# A nanobody against a RelE/ParE-like toxin

The target is the RelE/ParE-like toxin component of a bacterial toxin-antitoxin system.

Target sequence: MPIQHKIYPEARRRMIDIWHYTDKKWGEQQADKYIRGIYNAIEKASESKYLWRKVEHEEIKGIFYIIYQYHHIFFRELSEGRLGVVNVLHSRMDIPSRLKESIE

Starting nanobody, numbered sequentially like the target: QVQLVESGGRLVQTGGSLRLSCAASGDIFRILYMGWFRQAPGKEREFVAAINWGGDRTYYADSVAGRFTISRDNAKNTVALQMNSLKPEDTAIYYCAAIDILGEWGEYAYWGQGTQVTVSS

Computed backbone of the complex, before any changes:
Amino acid sequence: MPIQHKIYPEARRRMIDIWHYTDKKWGEQQADKYIRGIYNAIEKASESKYLWRKVEHEEIKGIFYIIYQYHHIFFRELSEGRLGVVNVLHSRMDIPSRLKESIE
Amino acid sequence: QVQLVESGGRLVQTGGSLRLSCAASGDIFRILYMGWFRQAPGKEREFVAAINWGGDRTYYADSVAGRFTISRDNAKNTVALQMNSLKPEDTAIYYCAAIDILGEWGEYAYWGQGTQVTVSS
Repeated sequence: MPIQHKIYPEARRRMIDIWHYTDKKWGEQQADKYIRGIYNAIEKASESKYLWRKVEHEEIKGIFYIIYQYHHIFFRELSEGRLGVVNVLHSRMDIPSRLKESIE
Repeated sequence: QVQLVESGGRLVQTGGSLRLSCAASGDIFRILYMGWFRQAPGKEREFVAAINWGGDRTYYADSVAGRFTISRDNAKNTVALQMNSLKPEDTAIYYCAAIDILGEWGEYAYWGQGTQVTVSS
């Protein structure tokens, strides 16, 4: 049975926004491909901790990230090999500010 | 919303083969995994097989590994379960199910109504 990762509310909102933006610019097939690419990256991260980067910030603890194309995927470790995805932010965003809001 | 509709369940003889199909419609982009569960009379629903959207990750319950094959046709948004070397123990209602890529907890959020498979001696 596949391991099922959790997508937190802010991350879900961002993934929906990413889908719509990509659909508007590049069409539905590209939007589908990109969103599924994000989830595939999450699955690969869950299998390979050496890929994880730690978020270094005094007010942000226990959060790691990986990069998929133009987005940073932020997550925490859950039980039984699962990940909790707390946010998905475009690499050009103010990441510390946006990330602190999503973990509150 | 995602809707799932199963088809193909029927009576077959022990040792026979059967192919089930599941058609998905609605918000297809939300489907991360599609798969099959089954429930025999008096037993709890159990996992049978699952496949991800890309087709590169497949999973099988130990009881069906080597006999059943899950596959998908993304052009038709369908998933199939080829069941070979059927045994009376495979008698059950077979349900198609899907994991929502955007689900709050990665549960099987979408379910079909089921299709009956009966394997006679």

All structures and binding effects here were computed rather than measured, and they may be mistaken.

## CDR3 and position 59 of CDR2

The first mutant changed isoleucine 99 to glutamine in the binder's CDR3, and the modelled interface improved. Ile99 had rested against the target's Gln4, whereas Gln99 made no lasting contact. The pose shifted: binder Phe29 left target Trp19 for Gln29 and took over backbone hydrogen bonding to Arg36 from binder Ile28 and Ile31. The benefit may have come from this repositioning, although it also brought binder Asp27 near the like-charged target Glu28. This mutant became the running best.

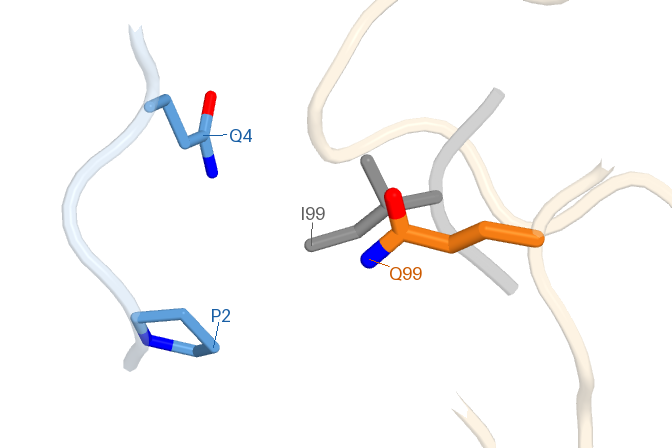
Isoleucine 99 to glutamine beside target Pro2 and Gln4, with the old side chain gray, the new one orange and target residues blue. Each close-up shows one of several predicted models, with close polar atoms joined by dashes; only those that persist from model to model count as bonds in the text.

Changing tyrosine 59 to asparagine in CDR2, together with leucine 102 to lysine in CDR3, gave a design far inferior by the score. Tyr59 had covered the target's Met1 and Pro2, and Leu102 had lain against its Trp19. No reliable pose emerged for the mutant. Both substitutions put polar groups at largely nonpolar contacts, so either could have been responsible, and neither was kept.

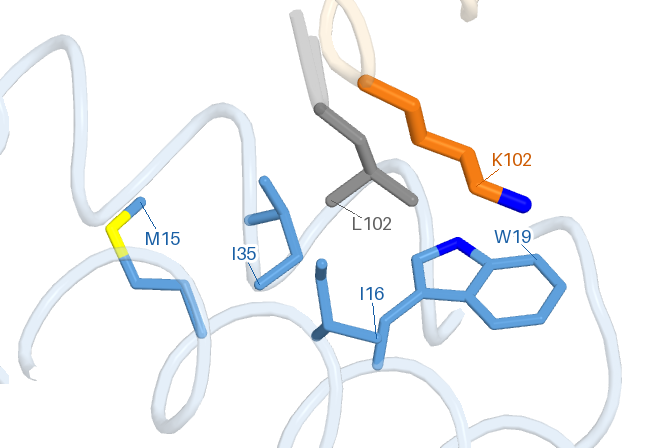
Leucine 102 to lysine, with target Met15, Ile16, Trp19 and Ile35.

With glycine 106 to tyrosine in CDR3, the modelled interface deteriorated. Gly106 had only grazed the target's Gln4, and the mutant could not be placed with confidence. A large ring may have crowded the site, or the loop may have needed glycine's backbone freedom. Gly106 was retained.

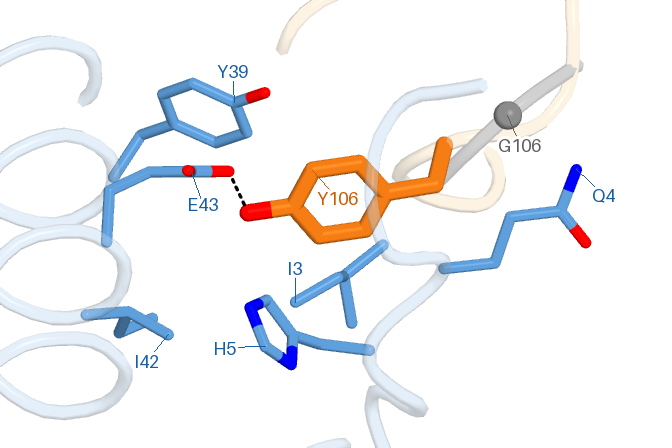
Glycine 106 to tyrosine, with target Ile3, Gln4, His5, Tyr39, Ile42 and Glu43.

The next mutant combined tyrosine 59 to leucine with isoleucine 101 to valine in CDR3, and was superior by the score. Leu59 kept the contact with target Pro2 but gave up Met1. Ile101 had touched target Asp32 and Ile35 and made a backbone hydrogen bond to Tyr39; the shorter Val101 lost that bond and added contact with Arg36. Binder Leu32 also reached Arg36, while binder Tyr33 left Pro2. Both substitutions entered the running best.

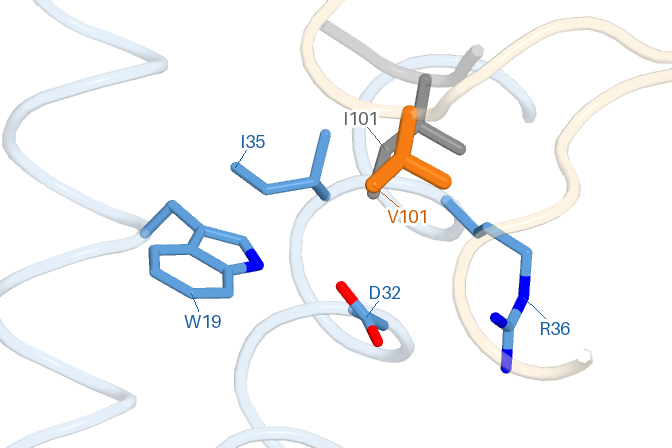
Isoleucine 101 to valine, with target Trp19, Asp32, Ile35 and Arg36.

When valine 101 to isoleucine was tried alone, the modelled interface deteriorated. The backbone hydrogen bond to target Tyr39 returned and binder Trp105 gained contact with Gln4, but both residue 101 and binder Leu32 lost their hold on Arg36. This reversal isolated valine's advantage with Leu59 present. Having one less carbon probably let it fit better against the target helix, and Val101 stayed.

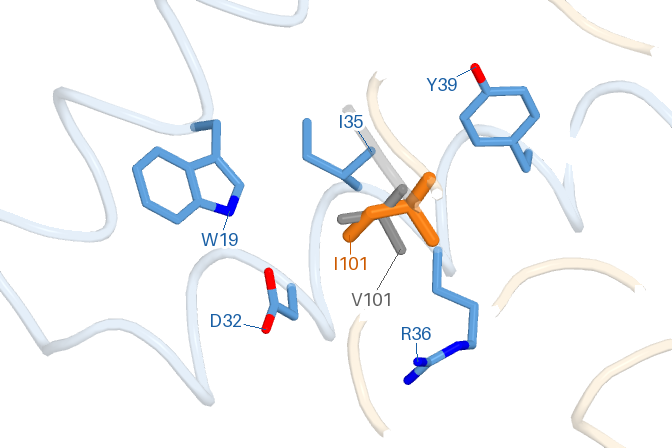
Valine 101 to isoleucine, with target Trp19, Asp32, Ile35, Arg36 and Tyr39.

## The CDR1 edge

Aspartate 27 to asparagine, in CDR1, improved the modelled interface. Asp27 had no persistent partner, whereas Asn27 formed a hydrogen bond with the target's Glu28. The two side chains are similar in size, but the amide is neutral and can donate hydrogen bonds, which plausibly suited the acidic patch around target Glu28 and Asp32. Asn27 was carried forward.

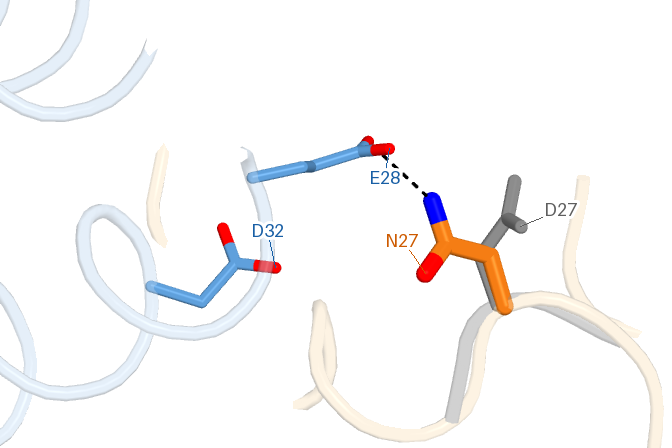
Aspartate 27 to asparagine, with target Glu28 and Asp32.

Further along CDR1, phenylalanine 29 to tryptophan proved inferior by the score. Phe29 had leaned on target Gln29 and made a backbone hydrogen bond to Arg36. Trp29 preserved these interactions, added a hydrogen bond to Gln29 and spread across Asp32, Lys33 and Arg36. The contacts did not explain the loss, a reminder that touching more of the target need not help. The running best kept Phe29.

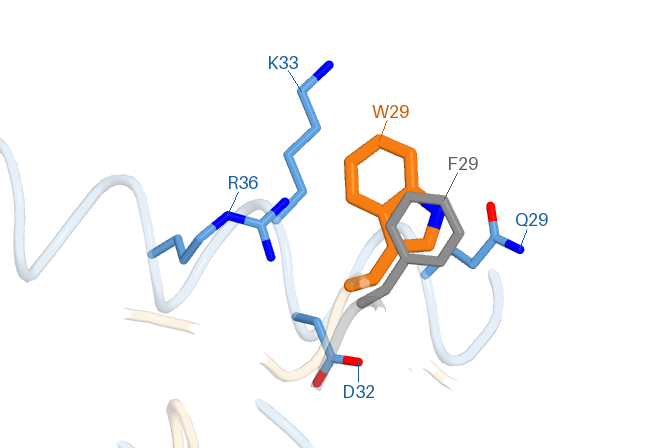
Phenylalanine 29 to tryptophan, with target Gln29, Asp32, Lys33 and Arg36.

## The CDR2 face and the CDR3 loop

Asparagine 52 to tyrosine, in CDR2, left the score essentially unchanged. Asn52 had only brushed target Asn40 and Glu43, while Tyr52 lay against Tyr39 and Glu43 and hydrogen bonded to Asn40, including its backbone. In CDR1, binder Asn27 and Ile31 gained hydrogen bonds, but Arg30 lost its salt bridges to target Glu28 and Asp32, and Phe29 left Gln29. The gains and losses may have cancelled, and the substitution was not adopted.

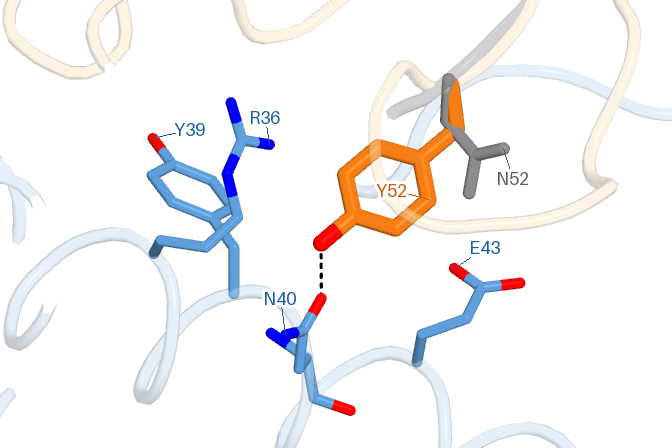
Asparagine 52 to tyrosine, with the old binder laid onto the new pose and target Arg36, Tyr39, Asn40 and Glu43 drawn.

The modelled interface deteriorated sharply with tryptophan 105 to arginine in CDR3. By this stage Trp105 sat among the target's His5, Ile7, Tyr39, Ile42 and Glu43, and replacing it left no dependable pose. This largely hydrophobic site probably suited an aromatic ring better than a flexible, charged chain, even with Glu43 nearby. The mutant was discarded.

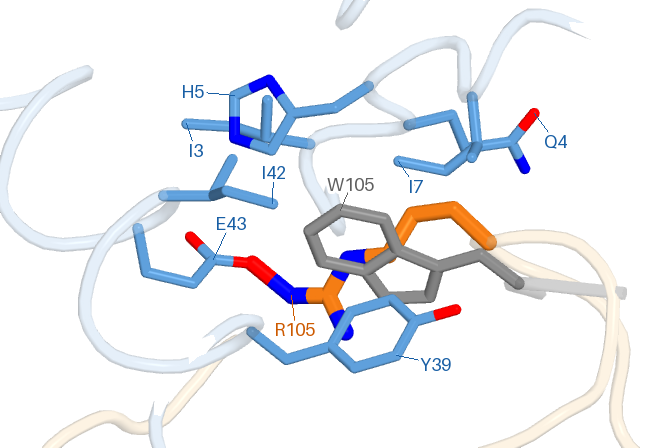
Tryptophan 105 to arginine, with target Ile3, Gln4, His5, Ile7, Tyr39, Ile42 and Glu43.

Pairing arginine 57 to tyrosine in CDR2 with leucine 102 to methionine produced a mutant far inferior by the score. Arg57 had formed salt bridges with target Glu43 and Glu47, while Leu102 had touched Trp19 and made a backbone hydrogen bond to Arg12. The new pose was too uncertain to interpret. Losing the positive charge was a plausible cause, but methionine's share could not be separated, and both substitutions were dropped.

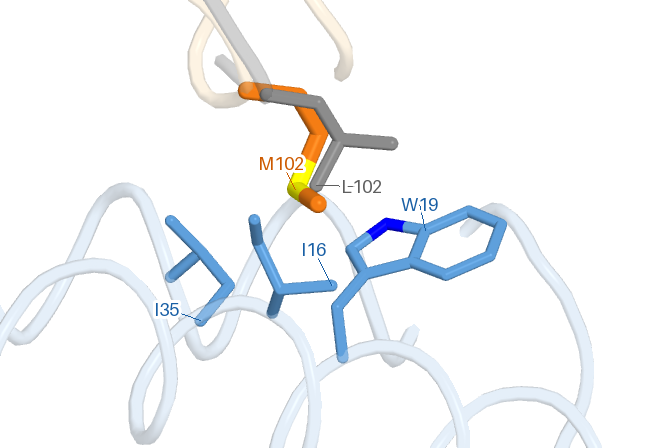
Leucine 102 to methionine, with target Ile16, Trp19 and Ile35.

Arginine 57 to serine, made alone, caused a large deterioration of the modelled interface. The short, neutral serine scarcely reached target Glu43 and Glu47, and the salt bridges disappeared. New CDR1 contacts with target Asp32, Lys33 and Arg36 did not compensate. Both replacements of Arg57 were thus consistent with a need for a long, positive side chain here, and arginine remained.

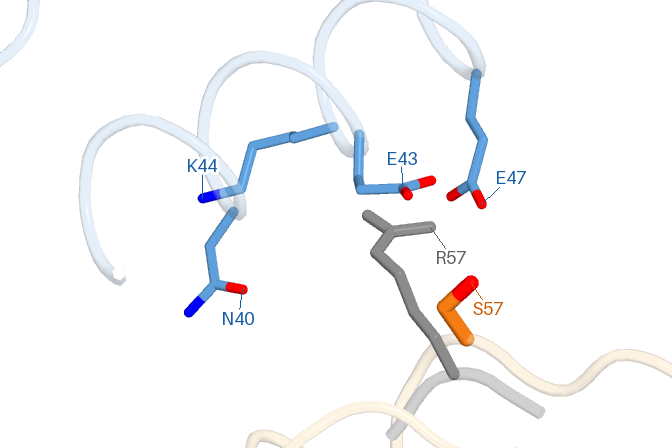
Arginine 57 to serine, with target Asn40, Glu43, Lys44 and Glu47.

A mutant carrying glycine 106 to leucine was markedly inferior by the score. In the running best, Gly106 only skimmed the target's Met1. Leu106 settled against Gln4, and binder Ile31 gained a backbone hydrogen bond to Arg36, so added contacts again accompanied a loss. As with tyrosine, the likely difficulty was bulk or restricted backbone motion, and glycine was kept.

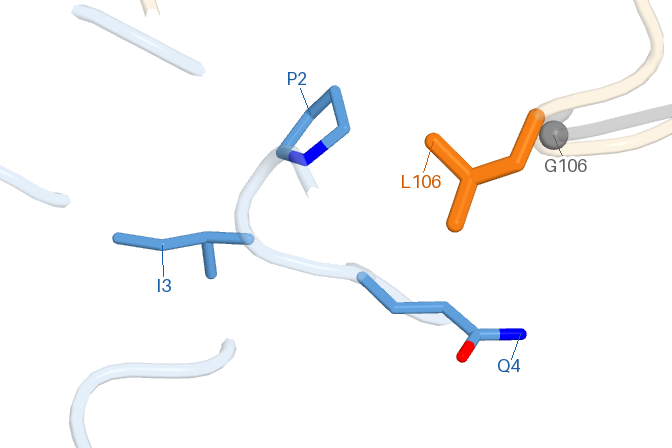
Glycine 106 to leucine, with target Pro2, Ile3 and Gln4.

Back in CDR2, asparagine 52 to alanine made the modelled interface deteriorate. The slight contact with target Asn40 and Glu43 vanished, although binder Arg30 gained packing against Asp32. Since tyrosine had been tolerated, the position may have needed a side chain able to reach this polar surface and offer a hydrogen-bonding group. Asn52 stayed.

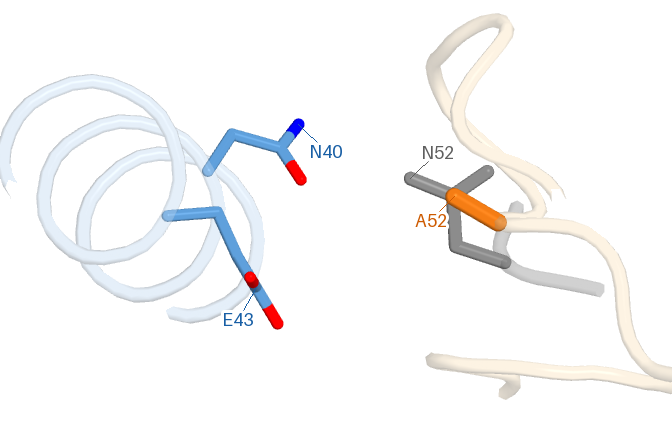
Asparagine 52 to alanine, with target Asn40 and Glu43.

Glycine 103 to glutamate, in CDR3, was far inferior by the score. Both residues made a backbone hydrogen bond to the target's Arg12, and the new carboxylate gained no salt bridge with it. The contacts offered no explanation, though the loop may have depended on a conformation easier for glycine to adopt. The running best retained Gly103.

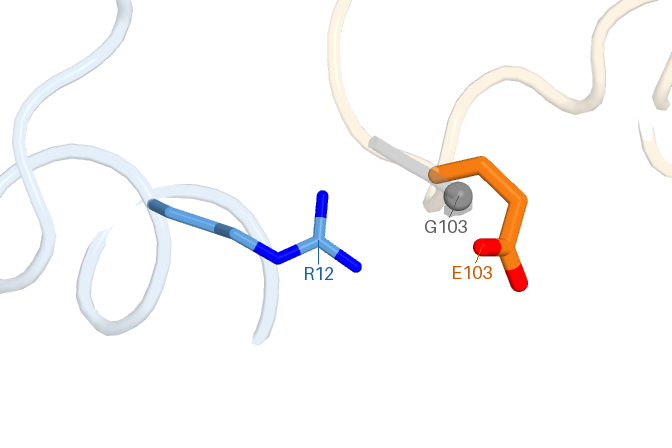
Glycine 103 to glutamate, with target Arg12.

## Around the target's Arg36, Tyr39 and Glu43

After leucine 32 to phenylalanine in CDR1, the modelled interface deteriorated. Leu32 had contacted both Arg36 and Tyr39 of the target, but Phe32 held only Tyr39. New contacts elsewhere, including binder Leu102 with target Ile35 and a backbone hydrogen bond from binder Gly103 to Tyr39, were not enough. As in the reversal at position 101, the decline coincided with lost packing on Arg36, suggesting that this contact mattered. Leucine was retained.

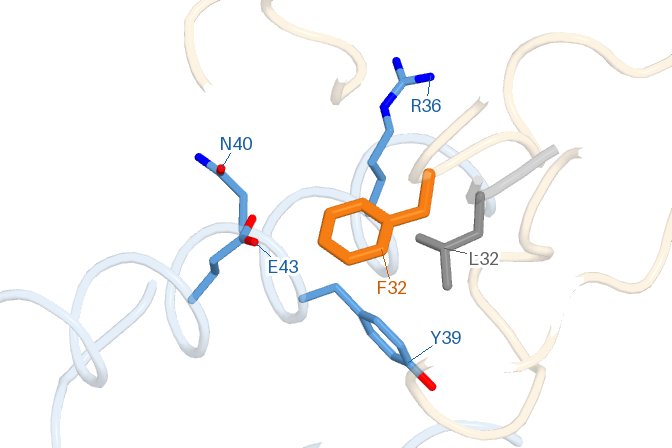
Leucine 32 to phenylalanine, with target Arg36, Tyr39, Asn40 and Glu43.

At the adjacent position, tyrosine 33 to histidine gave a much inferior design by the score. Tyr33 had lain against the target's Glu43 and hydrogen bonded to it, whereas the mutant had no well-defined pose. Histidine can also form hydrogen bonds, but its shorter reach may have prevented it from replacing the tyrosine hydroxyl. Tyr33 remained.

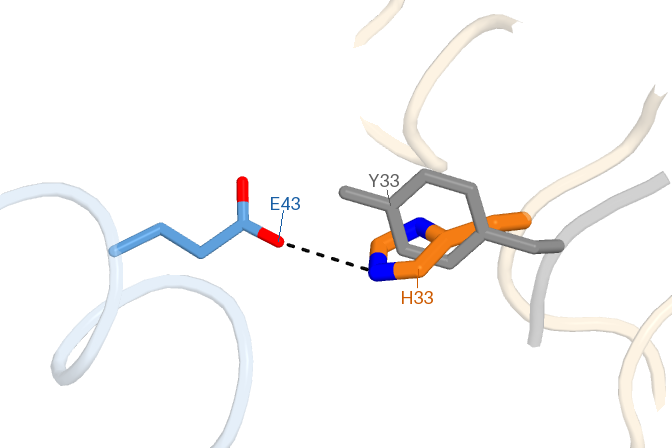
Tyrosine 33 to histidine, with target Glu43.

Tryptophan 53 to tyrosine in CDR2, combined with tryptophan 105 to phenylalanine, improved the modelled interface. Tyr53 lay against target Arg36 as Trp53 had. Phe105 kept His5, Ile7 and Tyr39 but relinquished Ile42 and Glu43. Elsewhere, binder Arg30 gained packing against target Asp32, and Asn27 lost its hydrogen bond to Glu28. Smaller rings may have fitted more easily while preserving aromatic contact, although neither substitution could be credited alone. Both were kept.

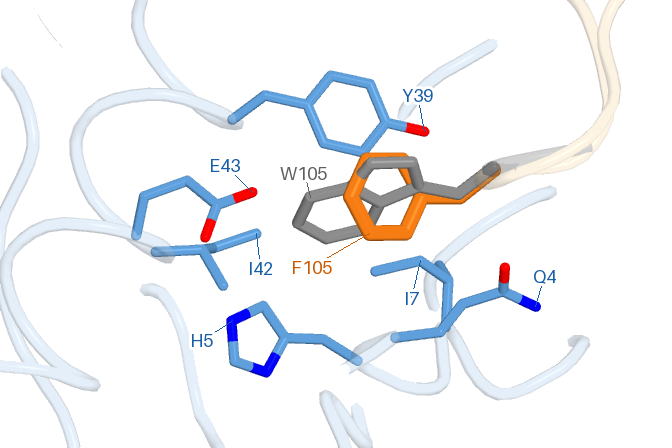
Tryptophan 105 to phenylalanine, with target Gln4, His5, Ile7, Tyr39, Ile42 and Glu43.

## The complete interface

That last mutant was the best overall, far superior to the start by the score and with a confidently predicted interface. It carried Asn27, Tyr53, Leu59, Gln99, Val101 and Phe105.

Final nanobody sequence: QVQLVESGGRLVQTGGSLRLSCAASGNIFRILYMGWFRQAPGKEREFVAAINYGGDRTLYADSVAGRFTISRDNAKNTVALQMNSLKPEDTAIYYCAAQDVLGEFGEYAYWGQGTQVTVSS

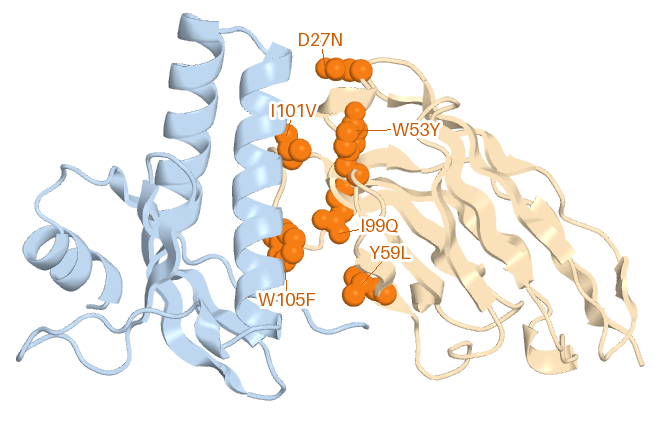
The whole final complex, with the target pale blue, the binder pale orange and side chains that differ from the start as orange spheres.

The predictions favored a binder that met the target's acidic patches with complementary groups. Binder Arg57 paired with target Glu43 and Glu47, supported by the Tyr33 hydrogen bond to Glu43. Binder Arg30 paired with target Glu28 and Asp32, and neutral asparagine was preferred to aspartate at nearby position 27, though its hydrogen bond did not persist.

For packing, they favored moderately sized side chains. Binder Leu32, Val101 and an aromatic residue at 53 gathered around target Arg36, with Phe29 against target Gln29. An aromatic ring at binder position 105 met target His5, Ile7 and Tyr39. Binder Leu102 lay on target Trp19, while Phe47 and Leu59 covered the target's N-terminus. The binder backbone at 102 and 103 hydrogen bonded to target Arg12, which also formed a salt bridge with binder Glu104.

The predictions disfavored removing the charge at binder position 57, shortening Tyr33, trimming Asn52 to alanine, placing arginine at 105 and replacing Gly103 or Gly106. They also disfavored the larger side chains tried at 29, 32 and 101, even when these brought new contacts.